# Variants of a minibinder against a galactitol-specific EIIA protein

The target was the galactitol-specific EIIA component of a bacterial phosphoenolpyruvate-dependent sugar phosphotransferase system.

Target sequence: MQAEKEEPLFVEDTVYISSKTTAEEVIKEISDKLLEKGLVKPEFYENVIGREKDYPTGIDLGVVNKDLPNIAIPHTEGEFVNVRRVIPVHLENPVTFKNMIDPSSSMEVRFLFIILNNDPEGQSNILAQIMNFCTTISANDLGTFFKSTDTKAIYQFLNRSFADQDM

Starting binder sequence: MSERSRRLRKLLYRVAANTGPDPEFTRREAGLASPDPRVRREARRALAGLEDPEARRVFREADAFADDIVARLER

Predicted complex (target, then binder):
Amino acid sequence: MQAEKEEPLFVEDTVYISSKTTAEEVIKEISDKLLEKGLVKPEFYENVIGREKDYPTGIDLGVVNKDLPNIAIPHTEGEFVNVRRVIPVHLENPVTFKNMIDPSSSMEVRFLFIILNNDPEGQSNILAQIMNFCTTISANDLGTFFKSTDTKAIYQFLNRSFADQDM
Amino acid sequence: MSERSRRLRKLLYRVAANTGPDPEFTRREAGLASPDPRVRREARRALAGLEDPEARRVFREADAFADDIVARLER
């Protein structure tokens, strides 16, 4: 018998679509779902939002390719989460986030990777995998991916694409 | 180094640092993408001297990661 090596980063039933129009509303909606599933602690939402205010996570993917929409990676400290998982969220409406590298400016974001990480040694690896995904997939395929509202398709694309990084 | 490459490095360092084991790394990394090479060199020295060995490892890995991605995107 062999112990499972790692928990999967993506699980189909925690891929979401949101119609909310503000960062607070989106993150509250998803936090409530994650709490209901036992994946986070009750303090998760307030700590994610507080951290986002102090350390914004908006990412201008235009620096990678001008045709890509922007994303954000909201997260908080591992003491507020119960699993190691990435939660993809397609945003049906543009949502404003502050720019991670220039917090005096803002951007419209169309996709979130909410990061749950209760393993401090694994955090930089998750972020590296997300950025590799954003920089190695063709801009055309990535743009098509970001437009999808099919949660199964989102899950399958991410799961395959992140597994291919080991190659 | 072009302005695009500096902004991309700043993004990649900030992504790597934002969730690292030492939140102070995030606040101190700003010089790594400075247009002034003296500021970049001083920032590297300060970050390489962090007391926490894990924070030093995160810095080295972020730097190598940024080099790799910038090189790929500039091809």
């Amino acid at each position: 018998m062999q112990a499972e090596k790692e928990e999967p980063l993506f699980v189909e039933d925690t891929v979401y679509i949101s119609s909310k129009t503000t960062a607070e509303e989106v993150i509250k909606e998803i936090s409530d779902k994650l709490l209901e599933k036992g994946l986070v602690k009750p303090e998760f939402y307030e700590n994610v939002i507080g951290r986002e205010k102090d350390y914004p996570t908006g990412i201008d993917l235009g620096v990678v390719n001008k045709d890509l929409p922007n994303i954000a990676i909201p997260h908080t400290e591992g003491e507020f989460v119960n699993v190691r998982r990435v939660i993809p969220v397609h945003l049906e409406n543009p949502v404003t986030f502050k720019n991670m590298i220039d917090p005096s400016s803002s951007m419209e974001v169309r996709f979130l990777f909410i990061i749950l990480n209760n393993d401090p040694e694994g955090q930089s690896n998750i972020l590296a995998q997300i950025m590799n995904f954003c920089t190695t997939i063709s801009a055309n395929d990535l743009g098509t991916f970001f437009k999808s509202t099919d949660t199964k398709a989102i899950y399958q694309f991410l799961n395959r694409s992140f597994a291919d990084q080991d190659m | 180094m072009s302005e695009r490459s500096r902004r991309l490095r700043k993004l990649l360092y900030r992504v790597a640092a934002n969730t690292g084991p030492d939140p102070e790394f995030t606040r101190r990394e700003a010089g790594l993408a400075s247009p002034d090479p003296r500021v970049r060199r001083e920032a590297r020295r300060a970050l390489a001297g962090l007391e926490d060995p894990e924070a030093r490892r995160v810095f080295r890995e972020a730097d190598a990661f940024a080099d790799d991605i910038v090189a790929r995107l500039e091809r």

All structures and outcomes described here were computed, and none was measured.

## Step 1: L11R

Binder Leu11, in helix 1, rested against target Ile59, Ile101 and Met131. The predicted consequence of L11R was weakened binding, so the starting sequence remained the working design. The variant could not be placed reliably on the target, probably because a charged side chain suited this hydrophobic patch poorly.

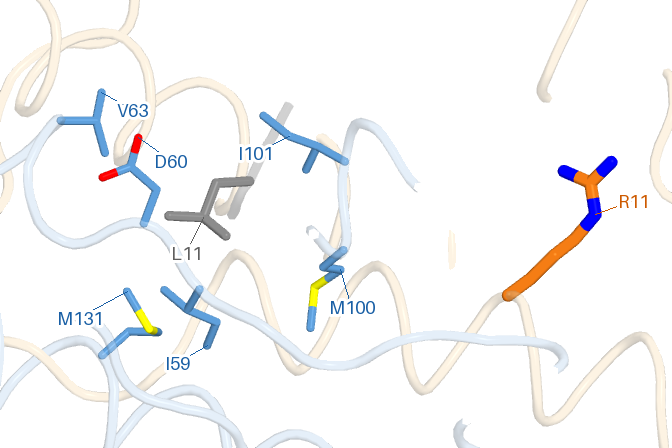
L11R laid onto the earlier pose near target Ile59, Ile101 and Met131, with the old side chain gray, the new one orange and target residues blue. In every panel, a dashed line is a polar contact in that particular model; the text goes by what most predictions agree on, which may be fewer bonds.

## Step 2: D68R

Binder Asp68, in helix 4, had no consistent contact with the target. Per the model, binding after D68R moved sharply upward, and the replacement was kept. Arg68 also lacked a consistent partner, although binder Arg72 gained a hydrogen bond to target Thr135. The charge reversal may have suited a target that is acidic overall.

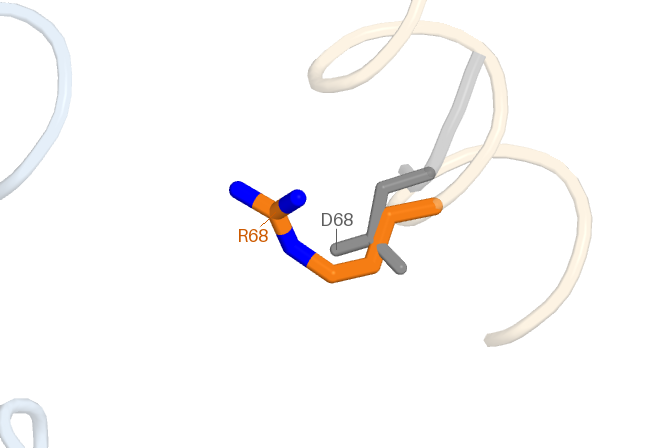
D68R, with no target residue near enough to be drawn.

## Step 3: R14D

Binder Arg14, in helix 1, lay against target Met100 and Ile101 and hydrogen-bonded to the Met100 backbone. Introducing R14D was predicted to lower binding greatly, and it was discarded. No dependable binding pose emerged. A carboxylate was plausibly unfavorable beside these nonpolar side chains and their backbone carbonyls.

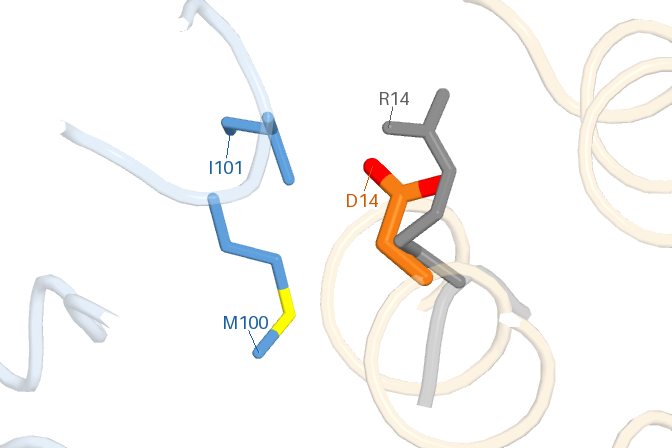
R14D beside target Met100 and Ile101.

## Step 4: K10Y/R14K

In binder helix 1, Lys10 touched target Ile101, while Arg14 engaged target Met100 and Ile101. The computed consequence of K10Y/R14K was roughly preserved binding, and the working design stayed unchanged.

Tyr10 still met target Ile101, whereas Lys14 retained only the packing against Met100. Binder Asn18 gained contact with target Leu127, binder Pro21 gained packing and a backbone hydrogen bond with target Tyr55, and binder Thr19 lost target Gln123. Gains and losses may have balanced, though neither replacement was tested alone.

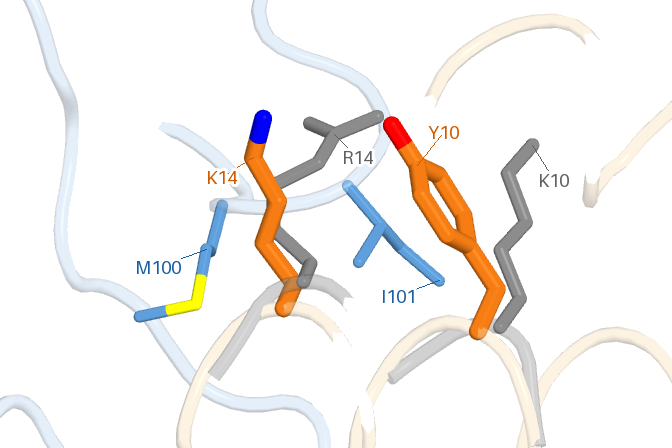
K10Y/R14K beside target Met100 and Ile101.

## Step 5: G20I/E29M

Neither binder Gly20, in a loop, nor Glu29, in helix 2, had a stable target contact. Modelled binding after G20I/E29M moved upward relative to the working design, and both replacements were carried forward.

The new side chains formed no stable target contacts either. Binder Arg14 lost its hydrogen bond to target Met100, and binder Arg72 and Leu73 lost their contacts with target Thr135. The contacts thus did not explain the gain, and neither replacement could be credited individually.

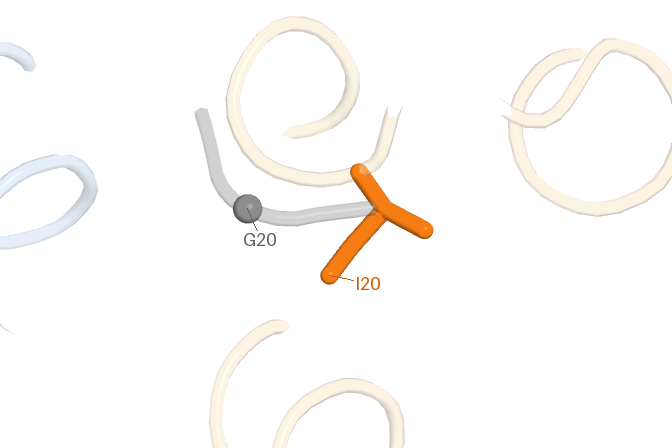
G20I, with no target residue within drawing range.

## Step 6: L8F

Binder Leu8, in helix 1, sat against target Val63. Introducing L8F was predicted to lower binding substantially, so leucine was retained. Phe8 reached target Val64 and Thr135 as well as Val63, but the wider contact brought no benefit. The rigid ring may have been too bulky for this site.

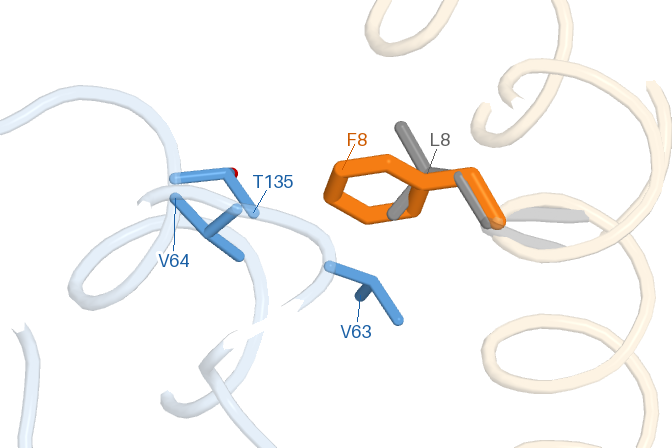
L8F with target Val63, Val64 and Thr135.

## Step 7: V58L

Binder Val58, in helix 4, only grazed target Ser124. The predicted consequence of V58L was essentially preserved binding, and the replacement was not adopted. Leu58 made the same marginal contact, suggesting that this peripheral position had room for a larger side chain but little use for it.

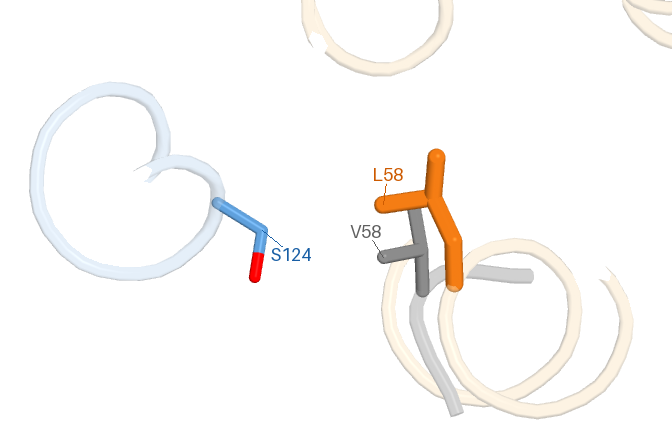
V58L near target Ser124.

## Step 8: R14D with G20I/E29M present

Binder Arg14 now touched target Met100 and Ile101 without a hydrogen bond. Per the model, binding after R14D moved downward, and the working design was retained. Asp14 contacted only Ile101. Binder Val15, Asn18 and Thr19 gained contacts with target Ile59, Met100 and Leu127, respectively, but these apparently could not offset an acidic group at binder position 14.

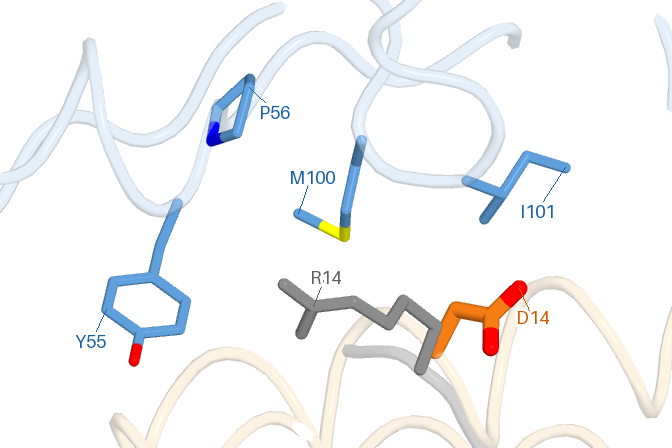
R14D with target Tyr55, Pro56, Met100 and Ile101.

## Step 9: L11K/I69T

Binder Leu11 occupied the patch formed by target Ile59, Ile101 and Met131, and binder Ile69, in helix 4, touched target Thr135. Introducing L11K/I69T lowered predicted binding severely, and both replacements were dropped. The variant's position on the target was uncertain. By analogy with L11R, charge at position 11 was a likely cause, although I69T may have contributed.

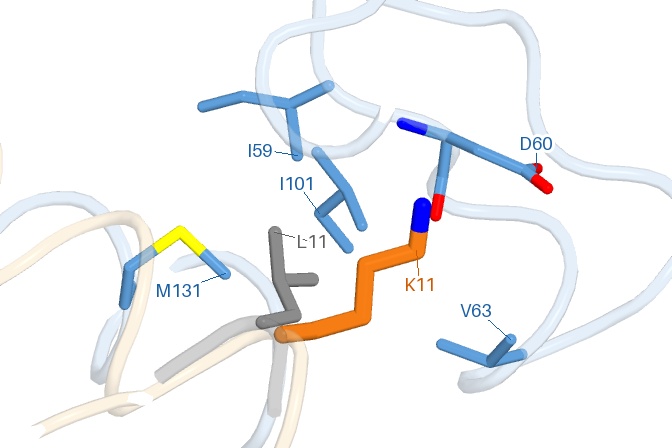
L11K near target Ile59, Ile101 and Met131.

## Step 10: K10L

Binder Lys10, in helix 1, lay against target Ile101. The predicted consequence of K10L was strengthened binding, and it entered the working design. Leu10 kept that contact, binder Arg14 gained hydrogen bonds to the backbone of target Met100 and Ile101, and binder Val15 reached target Ile59. An uncharged aliphatic side chain probably matched Ile101 better and helped seat the helix.

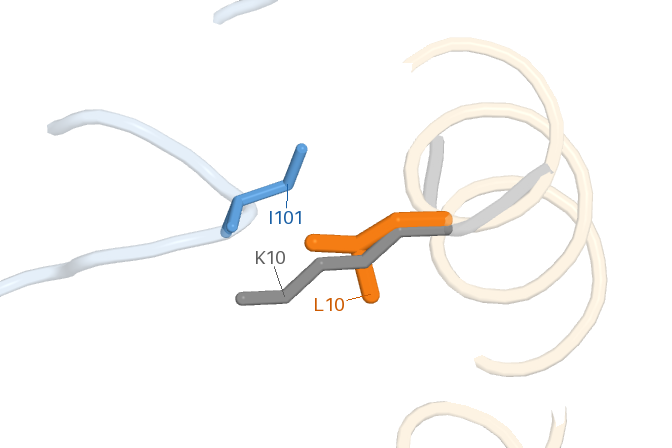
K10L beside target Ile101.

## Step 11: I69V

Binder Ile69 contacted target Thr135. Modelled binding after I69V moved neither clearly up nor down, so isoleucine stayed. Val69 maintained the contact, and binder Arg72 gained a hydrogen bond to target Thr135, while binder Arg4 lost one to the backbone of target Val63. A smaller branched side chain appeared sufficient here.

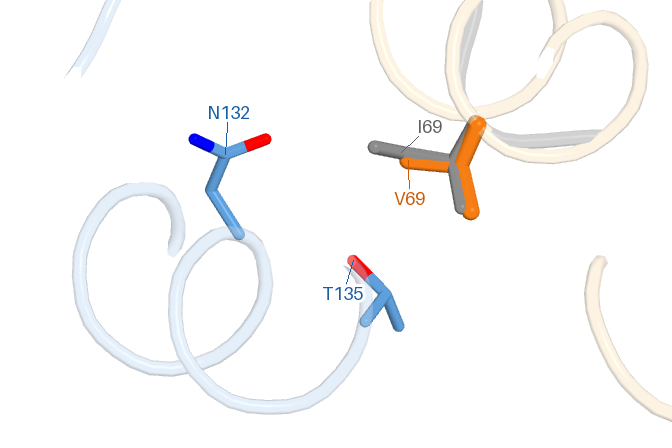
I69V with target Asn132 and Thr135.

## Step 12: V58A

Binder Val58 had no persistent target contact in this working design. Introducing V58A was predicted to lower binding, and it was set aside. Ala58 had no persistent contact either, and binder Val15 lost target Ile59. The effect was perhaps indirect, with valine or leucine supporting the binder's own fold better than alanine.

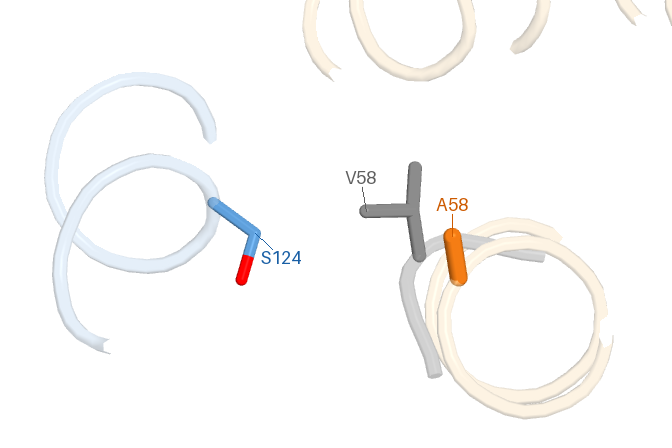
V58A near target Ser124.

## Step 13: T19E/P21G

Binder Thr19, ending helix 1, touched target Gln123 and Leu127. In the following loop, binder Pro21 rested on target Tyr55 and hydrogen-bonded to it through its own backbone. The computed consequence of T19E/P21G was greatly weakened binding, and the pair was discarded.

The binder shifted, leaving Glu19 just brushing target Asn125 and Gly21 without a stable partner. Binder Arg14 and Asn18 lost backbone-mediated hydrogen bonds to target Ile101 and Arg51, respectively, although some contacts formed elsewhere. Charge near target Leu127, a more flexible loop, or both could have been responsible.

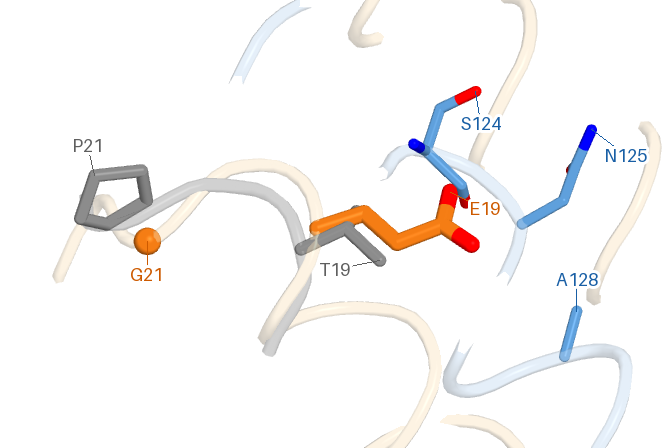
T19E/P21G, with the earlier binder laid onto the new pose, near target Ser124, Asn125 and Ala128.

## Step 14: I69P

Binder Ile69 met target Thr135 from within helix 4. Per the model, binding after I69P moved downward, and the working design stood. Pro69 still touched Thr135. Binder Arg68 and Arg72 gained hydrogen bonds to the target's Asp166 backbone and Thr136, respectively, while binder Asn18 lost one to target Arg51. Since valine was tolerated, proline's disruption of the helix was a likelier cause than its smaller size.

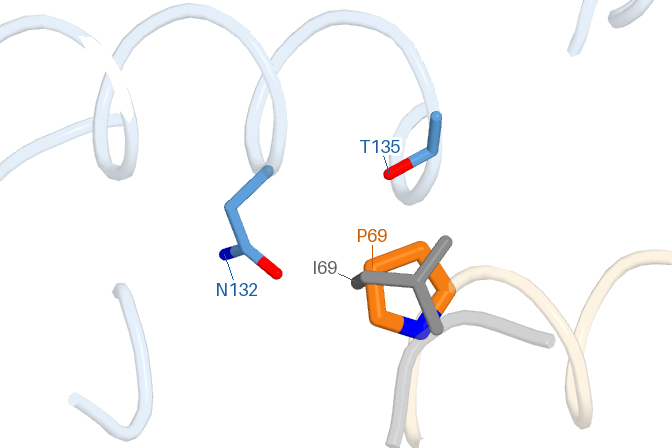
I69P with target Asn132 and Thr135.

## Step 15: R14S

Binder Arg14 lay against target Met100 and Ile101 and hydrogen-bonded to the backbone of both. Introducing R14S was predicted to raise binding, and it was kept.

Ser14 touched only Met100. Binder Arg57 gained packing against target Glu121 and a hydrogen bond to its backbone, while binder Arg4 lost its bond to target Val63. Arginine was therefore dispensable at position 14, where a small neutral residue may have let the binder settle differently. The aspartate results likely reflected added negative charge more than lost arginine contacts.

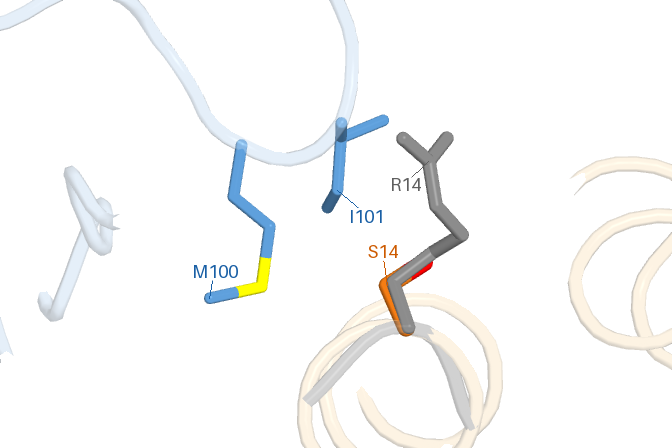
R14S beside target Met100 and Ile101.

## Final design: K10L/R14S/G20I/E29M/D68R

The best design overall was predicted to bind far better than the starting sequence, and its interface was modelled with confidence.

Final sequence: MSERSRRLRLLLYSVAANTIPDPEFTRRMAGLASPDPRVRREARRALAGLEDPEARRVFREADAFADRIVARLER

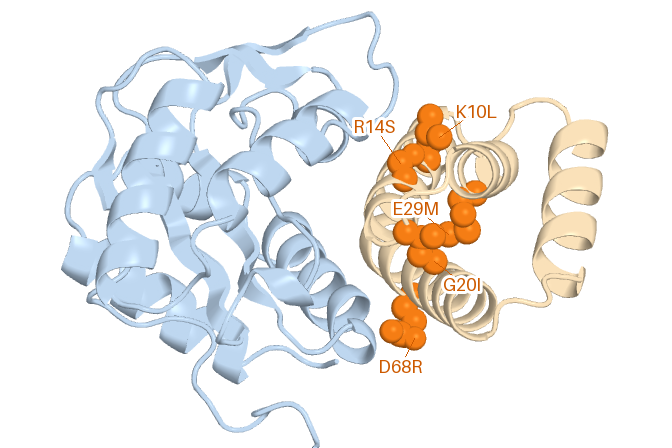
The final complex, with the target pale blue, the binder pale orange and the side chains that differ from the start as orange spheres.

## What the predictions favored

The predictions favored an aliphatic face on binder helix 1. Leu8 met target Val63, while Leu10, Leu11, Leu12 and Val15 together covered target Ile59, Met100, Ile101, Leu127 and Met131. Small, neutral serine was preferred at binder position 14.

Binder Asn18 and Thr19 supplied hydrogen bonds to target Arg51, and binder Pro21, Asp22 and Pro23 engaged target Tyr55. On binder helix 4, aromatic Phe65 met target Ala128 and Met131, and isoleucine or valine at position 69 suited target Thr135. Polar binder residues flanked them, with Arg57 and Glu61 bonding to target Ser124 and Arg72 to target Asn132. Many of these positions were never varied, so their roles rested on modelled contacts alone.

Away from direct contact, the predictions favored arginine over aspartate at binder position 68, the Ile20/Met29 pair, and valine or leucine at 58. They disfavored positive charge at 11, aspartate at 14, phenylalanine at 8, alanine at 58, proline at 69 and the combination T19E/P21G.